Substitutions in a minibinder against a Crp/Fnr family transcriptional regulator

Target, a Crp/Fnr family transcriptional regulator from Pseudomonadota: MPTDESRLLELFNELNEADRHALIRYAEFLAGRPVAGLPQPQAAAPAEPVLPETPKPIPRPESESVIKAVKRLSESYYMLDKNKLLNETSPLVTEHVMYGKAAEEVIDRLETVFEEHYQAYLERWS

Starting binder: SEEERRRRRRRILEEILRQLERLIRRLRSVRVDDEEAREALEKLLRQIRKMVRYILRSGSPSEERFEQLVEFYEWALEQIEQYVREEERRRRQ

This is the structural model for those sequences.
């Protein structure tokens, strides 16, 4: 049987570069190290926008998993507070996975949650 | 074979459970500037842990339920990665 180290290296070599970085950061977090985002040439924290941002137009596919819907909606509504959305979306995903609520019903609820938060965001600018 | 796939799925869930327990413990021990984010992430991980424990007690997860749970877990890891990046950026301002 290959060792855990050998197995990890095989998997690491199969990953693309973005996934390799994710694996390293996850390993650093588990090891209790200070999680350094590598110092990269990156912009300073973005300034607050002058005008409200609009959602990216990402069409809802005919069929998708509940998690794919969360990812799609999170990408579309990138300007919204991620922590508040996380608190509201995770119970909805749980209704699907644990209690068998239909994916379409949960996705409809997710879209409503995101739309309501976006309206609240817009009210901030009025 | 189907039996091999079932065993593999179960082993993966057992590993995910071990990782969830480590992540939850780590999140509780870390002092952070954004405590609301830490609490939200901890709650998410506890929900996934509950799901994994439930499925493991139930014996054989269907392929569909297994895939849904793995996808949920991977999404949770992405949220943790984003949180870590935001904490580092905040420290550098």
């Amino acid at each position: 049987m290959p060792t855990d180290e050998s197995r990890l290296l095989e998997l690491f070599n199969e990953l693309n570069e973005a996934d390799r970085h994710a694996l390293i950061r996850y390993a650093e977090f588990l090891a209790g190290r200070p999680v350094a985002g590598l110092p990269q040439p990156q912009a300073a924290a973005p300034a607050e926008p002058v005008l409200p941002e609009t959602p990216k137009p990402i069409p809802r596919p005919e069929s998708e998993s509940v998690i794919k819907a969360v990812k799609r909606l999170s990408e579309s509504y990138y300007m919204l507070d991620k922590n508040k959305l996380l608190n509201e979306t995770s119970p909805l995903v749980t209704e699907h996975v644990m209690y068998g609520k239909a994916a379409e019903e949960v996705i409809d609820r997710l879209e409503t949650v995101f739309e309501e938060h976006y309206q609240a965001y817009l009210e901030r600018w009025s | 074979s189907e039996e091999e796939r079932r065993r593999r799925r179960r082993r993966i869930l057992e590993e995910i459970l071990r990782q969830l327990e480590r992540l939850i413990r780590r999140l509780r021990s870390v002092r952070v500037d954004d405590e609301e984010a830490r609490e939200a992430l901890e709650k998410l991980l506890r929900q996934i842990r509950k799901m994994v424990r439930y499925i493991l007690r139930s014996g054989s997860p269907s392929e569909e339920r297994f895939e849904q749970l793995v996808e949920f877990y991977e999404w949770a890891l992405e949220q943790i990665e984003q949180y870590v990046r935001e904490e580092e950026r905040r420290r550098r301002q």

Nothing here was measured; every structure and every effect on binding is a prediction.

1. Arg26Pro + Leu41Phe was predicted to be very harmful, and the mutant could not be placed reliably on the target. Binder Arg26, in helix 1, had rested on target Phe29, and Leu41, in helix 2, on target Leu86. Proline disrupts helices and phenylalanine needs more room than leucine, so either could have been responsible.

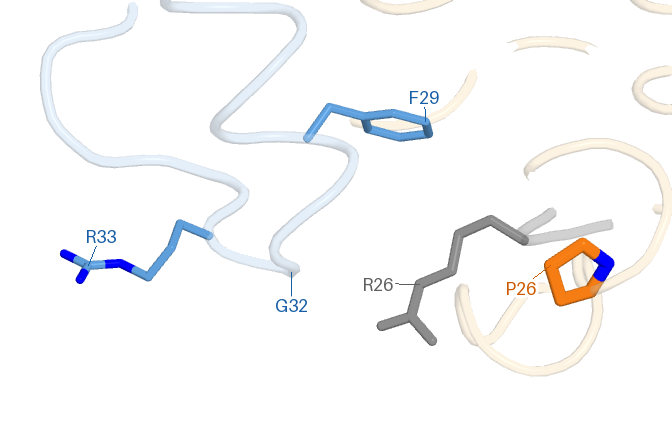
Arg26Pro beside target Phe29, Gly32 and Arg33, with the old side chain gray, the new one orange and target residues blue. Only one of the repeated predictions is pictured each time, with dashes for its possible hydrogen bonds; the description keeps to bonds found in a majority of the models.

2. Glu71Ile + Leu77Val, both in helix 3, came out behind the starting design in the prediction, without a dependable pose. Binder Glu71 had hydrogen-bonded to target Ser65 and lain against Ile67, while binder Leu77 had met target Tyr26. Isoleucine cannot make that hydrogen bond, and both new residues are β-branched, which suits helices less well.

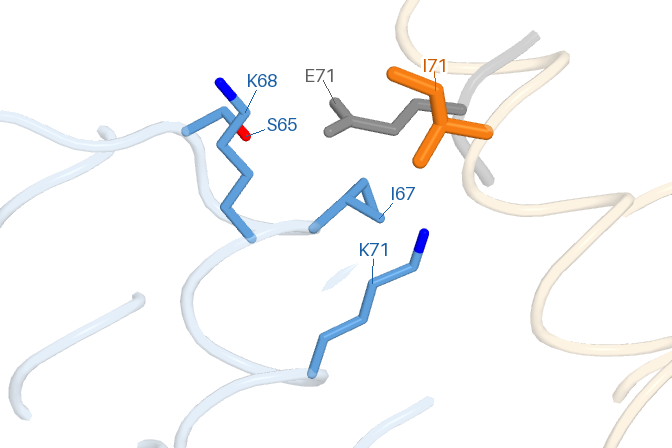
Glu71Ile with target Ser65, Ile67, Lys68 and Lys71.

3. Leu27Gly + Leu77Lys was predicted to be harmless but no improvement, so the starting design remained the running best. Binder position 27 had no stable contact either way. Lys77 gave up the packing on target Tyr26 as the binder shifted, suggesting that this contact was dispensable.

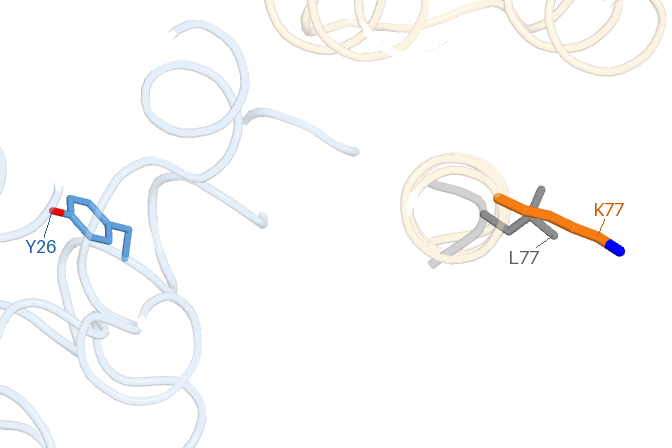
Leu77Lys with target Tyr26.

4. For Met51Gln + Val84Tyr, the predicted effect was negative. Binder Met51, in helix 2, had covered target Thr94, Val97 and Met98, whereas glutamine reached only Met98. The pose moved, and binder Gln47 lost its hydrogen bond to target Ser90. A polar amide probably suited this largely nonpolar patch poorly, although Tyr84, which made no steady target contact, may have contributed.

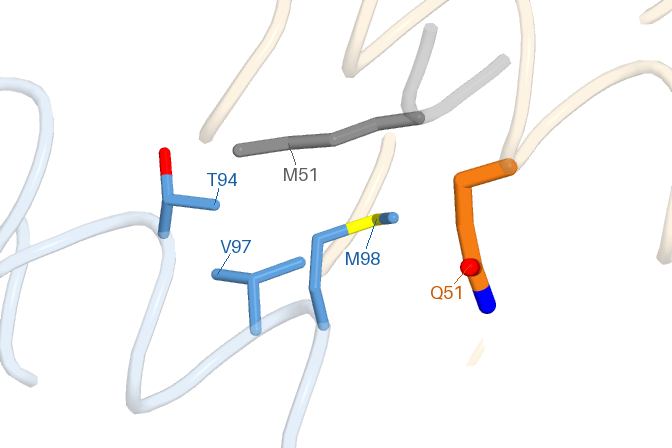
Met51Gln with target Thr94, Val97 and Met98.

5. Gln68His + Glu71Tyr was far less likely to bind, by the model, which found no convincing pose. The replaced helix 3 residues had supplied hydrogen bonds, Gln68 to target His96 and Glu71 to target Ser65. Rigid rings may have been unable to reproduce the fit of these flexible polar side chains.

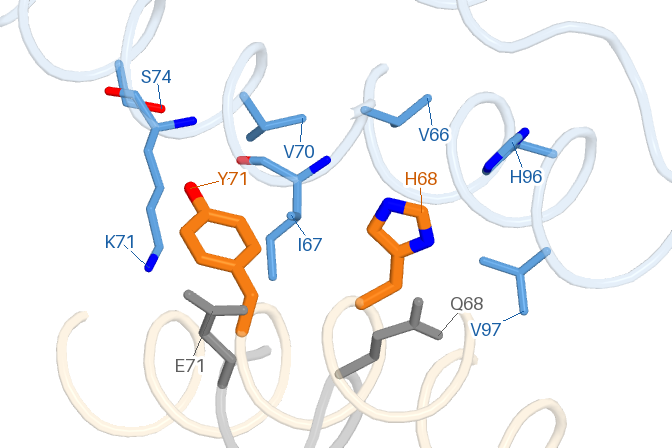
Gln68His + Glu71Tyr with target residues including Ile67, Lys71, His96 and Val97.

6. Ala40Gly + Phe72Arg was predicted to bind much worse, with no trustworthy placement. Binder Phe72, in helix 3, had sat against target Ile67, Ser90 and Val93, a mostly hydrophobic site where a charge would be costly to bury. Binder Ala40 had only grazed target Asn83, Leu86 and Asn87, but glycine could also have loosened helix 2.

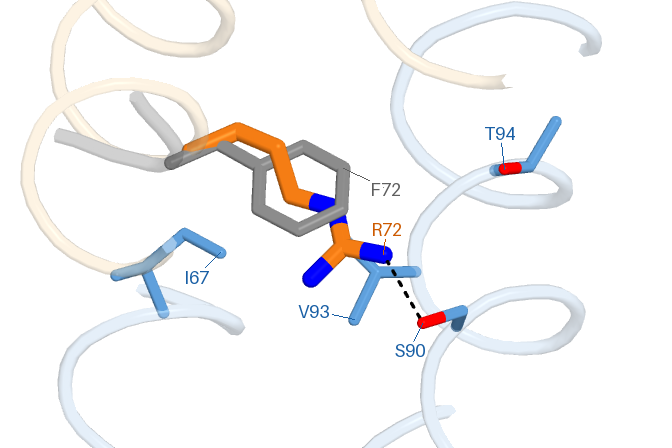
Phe72Arg with target Ile67, Ser90, Val93 and Thr94.

7. Leu41Met + Arg65Ile came out level in the prediction and was not kept. Binder Met41 preserved the packing on target Leu86, and Ile65 settled on target Val97, which arginine had only brushed. In the shifted pose, binder Glu71 lost its hydrogen bond to target Ser65 and binder Glu78 its salt bridge to target Lys71, so gains and losses may have cancelled.

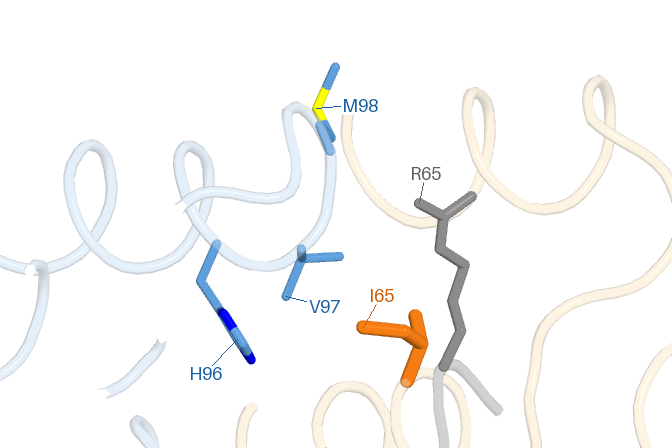
Arg65Ile with target His96, Val97 and Met98.

8. Gln47Asn + Arg89Ile was predicted to be helpful and became the running best. Binder Gln47, in helix 2, had hydrogen-bonded to target Ser90; the shorter asparagine instead lay against Thr94 and Met98. The binder repositioned, bringing its Ala37 onto target Asn83 and its Ala40 onto Leu86 and Asn87, while its Leu44 and Phe72 lost some packing. Position 89 had no stable target contact. The new seating of helix 2 may have helped, but neither substitution could be credited alone.

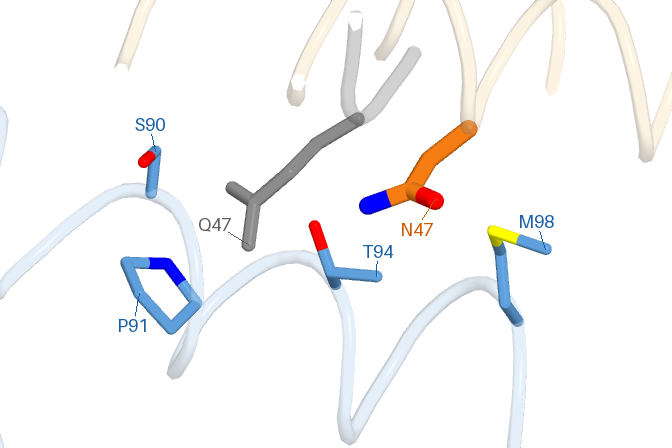
Gln47Asn with target Ser90, Pro91, Thr94 and Met98.

9. Lys43Phe + Leu44Val, in helix 2, was predicted to bind worse than the running best. Binder Phe43 found target Asn87 and Pro91, where lysine had made no lasting contact, and Val44 met target Leu86 in place of leucine's contact with Ser90. The pose changed, separating binder Ala37 from target Asn83. The added aromatic contact apparently did not repay the rearrangement or valine's weaker helix preference.

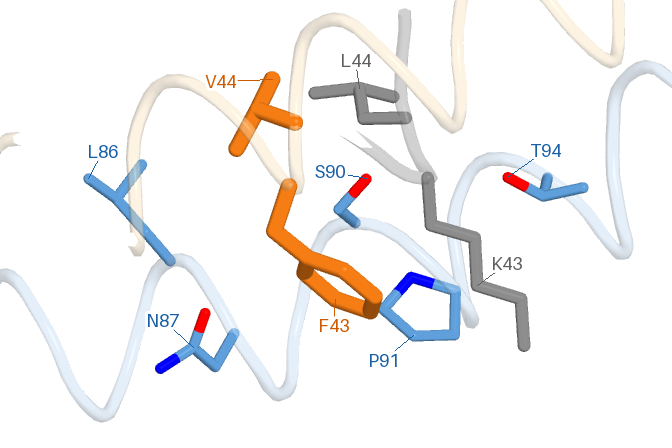
Lys43Phe + Leu44Val with target Leu86, Asn87, Ser90, Pro91 and Thr94.

10. With Ile55Phe + Trp75Tyr, the predicted effect was positive, and both substitutions were carried forward. In helix 3, Trp75 had contacted target Ile67, Val70, Ser90 and Val93. Tyrosine kept the first two and exchanged the others for Lys71 and Leu86, while binder Leu44 returned to target Leu86. Binder Phe55 just reached target Val97, where isoleucine had no steady contact. The smaller ring at 75 may have let the helices settle better, even though binder Glu36 now lay near the like-charged target Asp81.

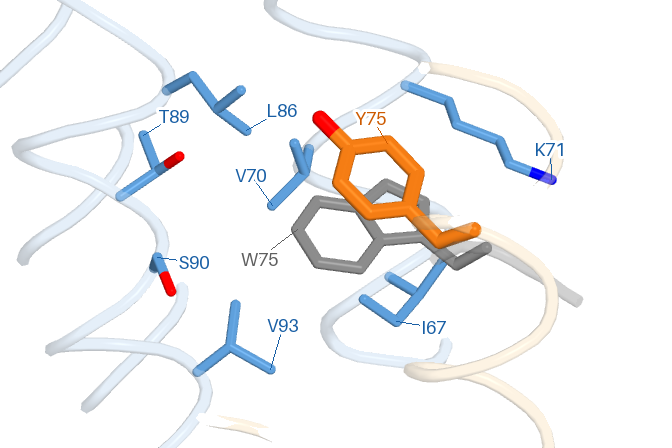
Trp75Tyr with target residues including Ile67, Val70, Lys71 and Leu86.

11. Asp34Thr + Phe72Glu fell behind in the prediction. In the running best, binder Phe72 lay on target Ile67, Ser90 and Val93. Glutamate still reached Ile67 and Val93 but put a charge beside them, a plausible cost here as with arginine. In the binder's loop, Thr34 lost only aspartate's faint contact with target Asn83.

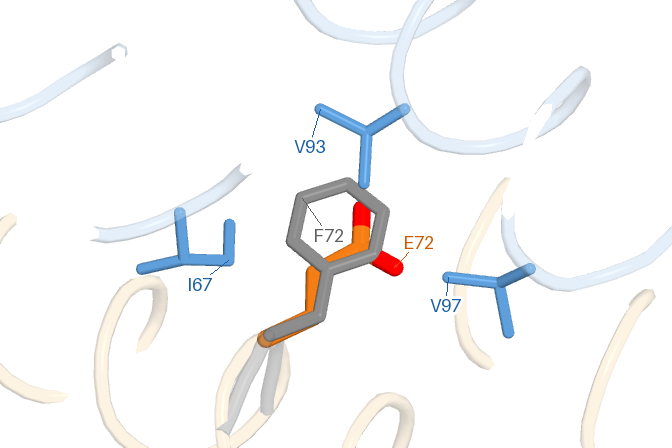
Phe72Glu with target Ile67, Val93 and Val97, the old binder superposed on the new pose.

12. Leu41Gln + Phe55Met was less likely to bind, by the model. Binder Gln41 traded leucine's light touch on target Leu86 for a hydrogen bond to Asn83, and Met55 skimmed target Val97 as phenylalanine had. Binder Glu36 also moved away from target Asp81. These contacts did not explain the decline; poorer packing within the binder was one possibility.

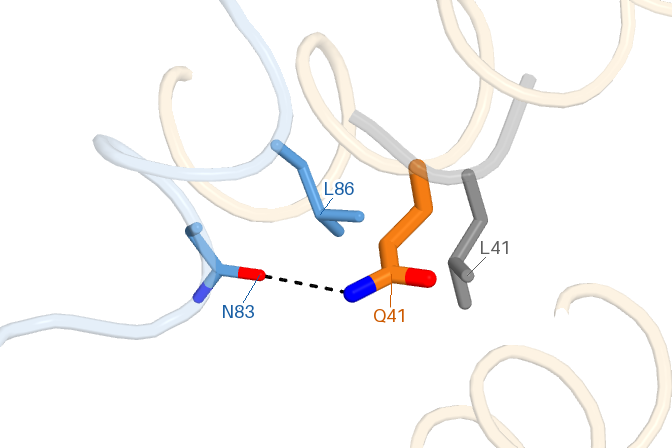
Leu41Gln with target Asn83 and Leu86.

13. Phe55Ala + Glu81Asn was predicted to be strongly harmful. Binder Ala55 lost the marginal contact with target Val97, and position 81, in helix 3, had no stable contact before or after. Yet the pose shifted, taking binder Gln68 off target His96 and binder Phe72 off target Ser90. The large ring at 55 may have supported the binder's shape, though asparagine could also have weakened helix 3.

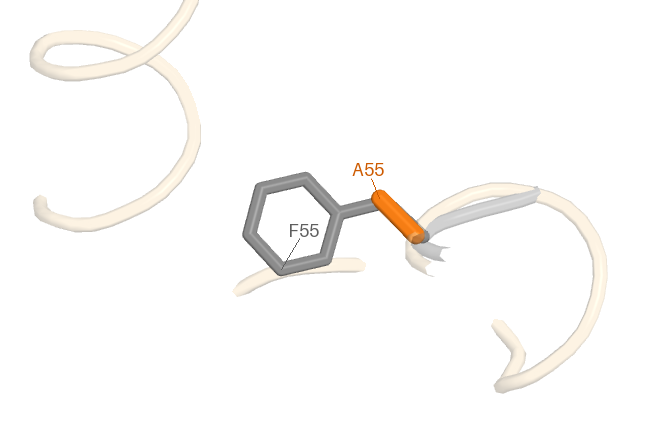
Phe55Ala, with the old binder superposed on the new pose and no target residue near enough to show.

14. Asp33Leu + Val52Ala came out ahead in the prediction and became the running best. Neither binder position, 33 in a loop or 52 in helix 2, held a steady contact with the target before or after. Elsewhere, binder Tyr83 gained a hydrogen bond to target Asn83. The benefit was presumably indirect, perhaps through a change in the loop or alanine's preference for helices.

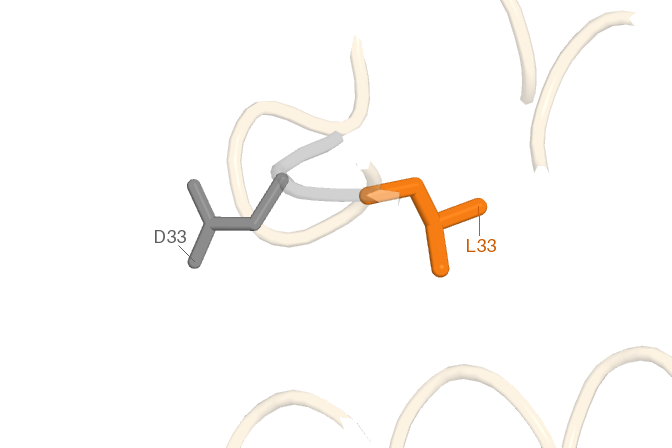
Asp33Leu, with no target residue near enough to show.

15. The prediction for Ala37Tyr + Arg92Leu was negative. In helix 2, Tyr37 packed against target Asn83, which alanine had scarcely reached, but binder Tyr83 lost its hydrogen bond to that residue. The new ring may have displaced a more useful partner. Binder Leu92 also dropped arginine's slight contact with target Gln40, and binder Arg65 left target Met98.

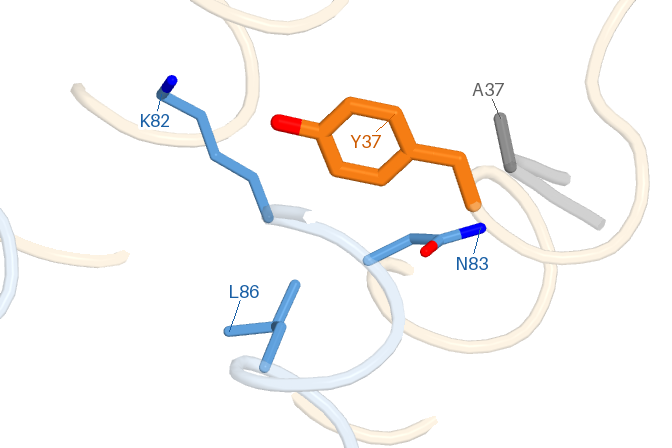
Ala37Tyr with target Lys82, Asn83 and Leu86.

16. Arg11Tyr + Arg26Trp, both in helix 1, was predicted to bind about as well as the running best and was not retained. Binder position 11 had no stable contact, and Trp26 lost arginine's glancing contacts with target Phe29 and Gly32. Although the pose shifted, this helix seemed to contribute little directly.

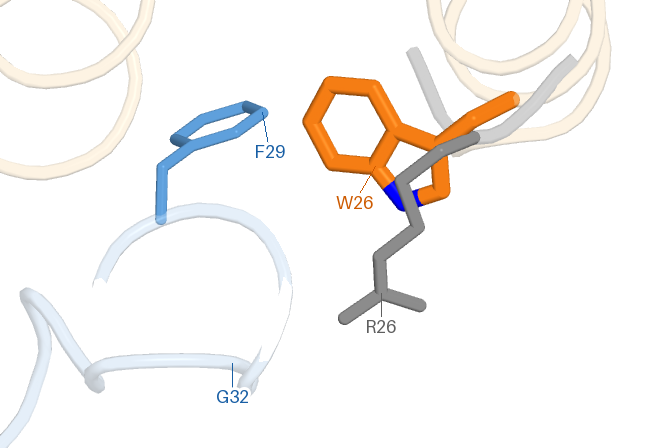
Arg26Trp with target Phe29 and Gly32.

17. Asn47Leu + Gln68Lys was predicted to bind better, and both substitutions were kept. Binder Asn47, by then hydrogen-bonded to target Ser90, gave way to a leucine that packed on Ser90 and Pro91. Binder Lys68 lay along target His96 and Val97 as glutamine had, while in the adjusted pose binder Arg65 lost its packing on target Met98. Nonpolar contact at 47 may have been worth more than the hydrogen bond, though lysine's share was not separable.

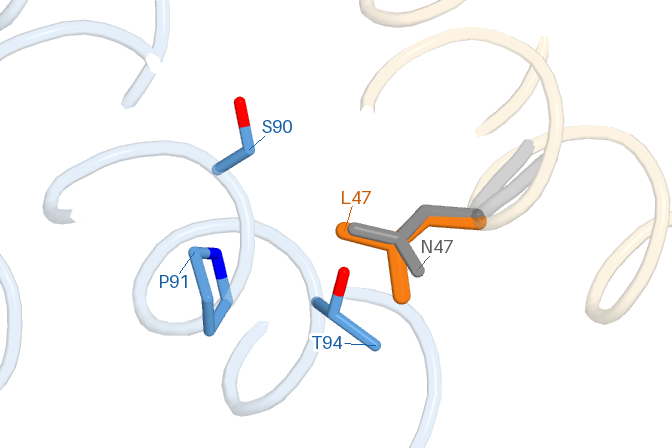
Asn47Leu with target Ser90, Pro91 and Thr94, the old binder superposed on the new pose.

18. Ala40Phe + Phe72Gln came out far behind in the prediction and yielded no credible pose. Binder Ala40 had fitted against target Asn83, where a ring may have been too large. Glutamine removed the binder's aromatic contact with target Ile67, Ser90 and Val93. Its lack of charge suggested that losing the hydrophobic ring could itself be damaging, although position 72 was never changed alone.

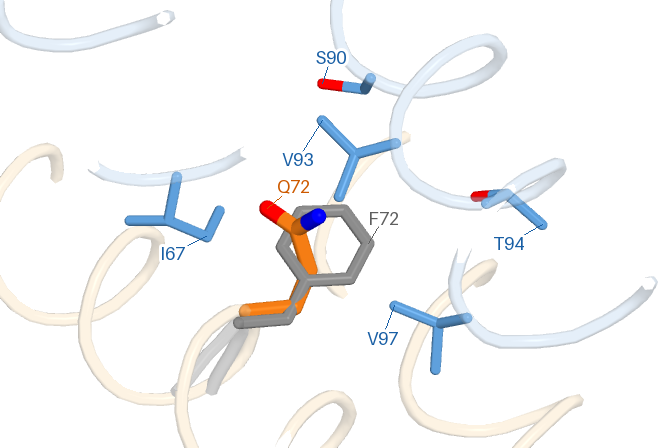
Phe72Gln with target Ile67, Ser90, Val93, Thr94 and Val97, the mutant superposed on the earlier design's pose.

The best design overall was mutant 17, which was predicted to bind far better than the start and had a confidently modelled interface. It carried Asp33Leu + Gln47Leu + Val52Ala + Ile55Phe + Gln68Lys + Trp75Tyr + Arg89Ile.

Final binder: SEEERRRRRRRILEEILRQLERLIRRLRSVRVLDEEAREALEKLLRLIRKMARYFLRSGSPSEERFEKLVEFYEYALEQIEQYVREEEIRRRQ

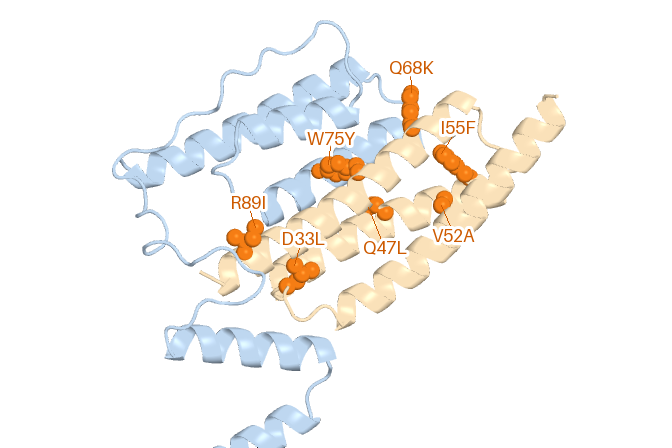
The final complex, with the target pale blue, the binder pale orange and side chains that differ from the start as orange spheres.

The predictions favored a largely hydrophobic face on binder helices 2 and 3. At its center were aromatic residues, Phe72 on target Ile67, Ser90 and Val93, and Tyr75 on target Ile67, Val70, Lys71 and Leu86. Aliphatic side chains extended it, with binder Leu44 on target Leu86, Leu47 on target Ser90 and Pro91, and Met51 on target Thr94, Val97 and Met98. Small residues at binder positions 37 and 40 and phenylalanine at 55 were also preferred.

Around the rim, the favored design used long or polar side chains. Binder Glu71 hydrogen-bonded to target Ser65, binder Arg65 bonded to the backbone of target Met98, and binder Lys68 lay along target His96 and Val97. Binder Tyr83 hydrogen-bonded to target Asn83 and the backbone of Lys82, while binder Glu78 and Glu86 formed salt bridges with target Lys71 and Lys82, respectively.

Because substitutions came in pairs, these preferences remained inferences. The predictions argued against polar or charged residues at binder positions 51 and 72, replacing Glu71 with isoleucine or tyrosine, bulky rings at 37, 40 and 41, shrinking Phe55, and proline within a helix.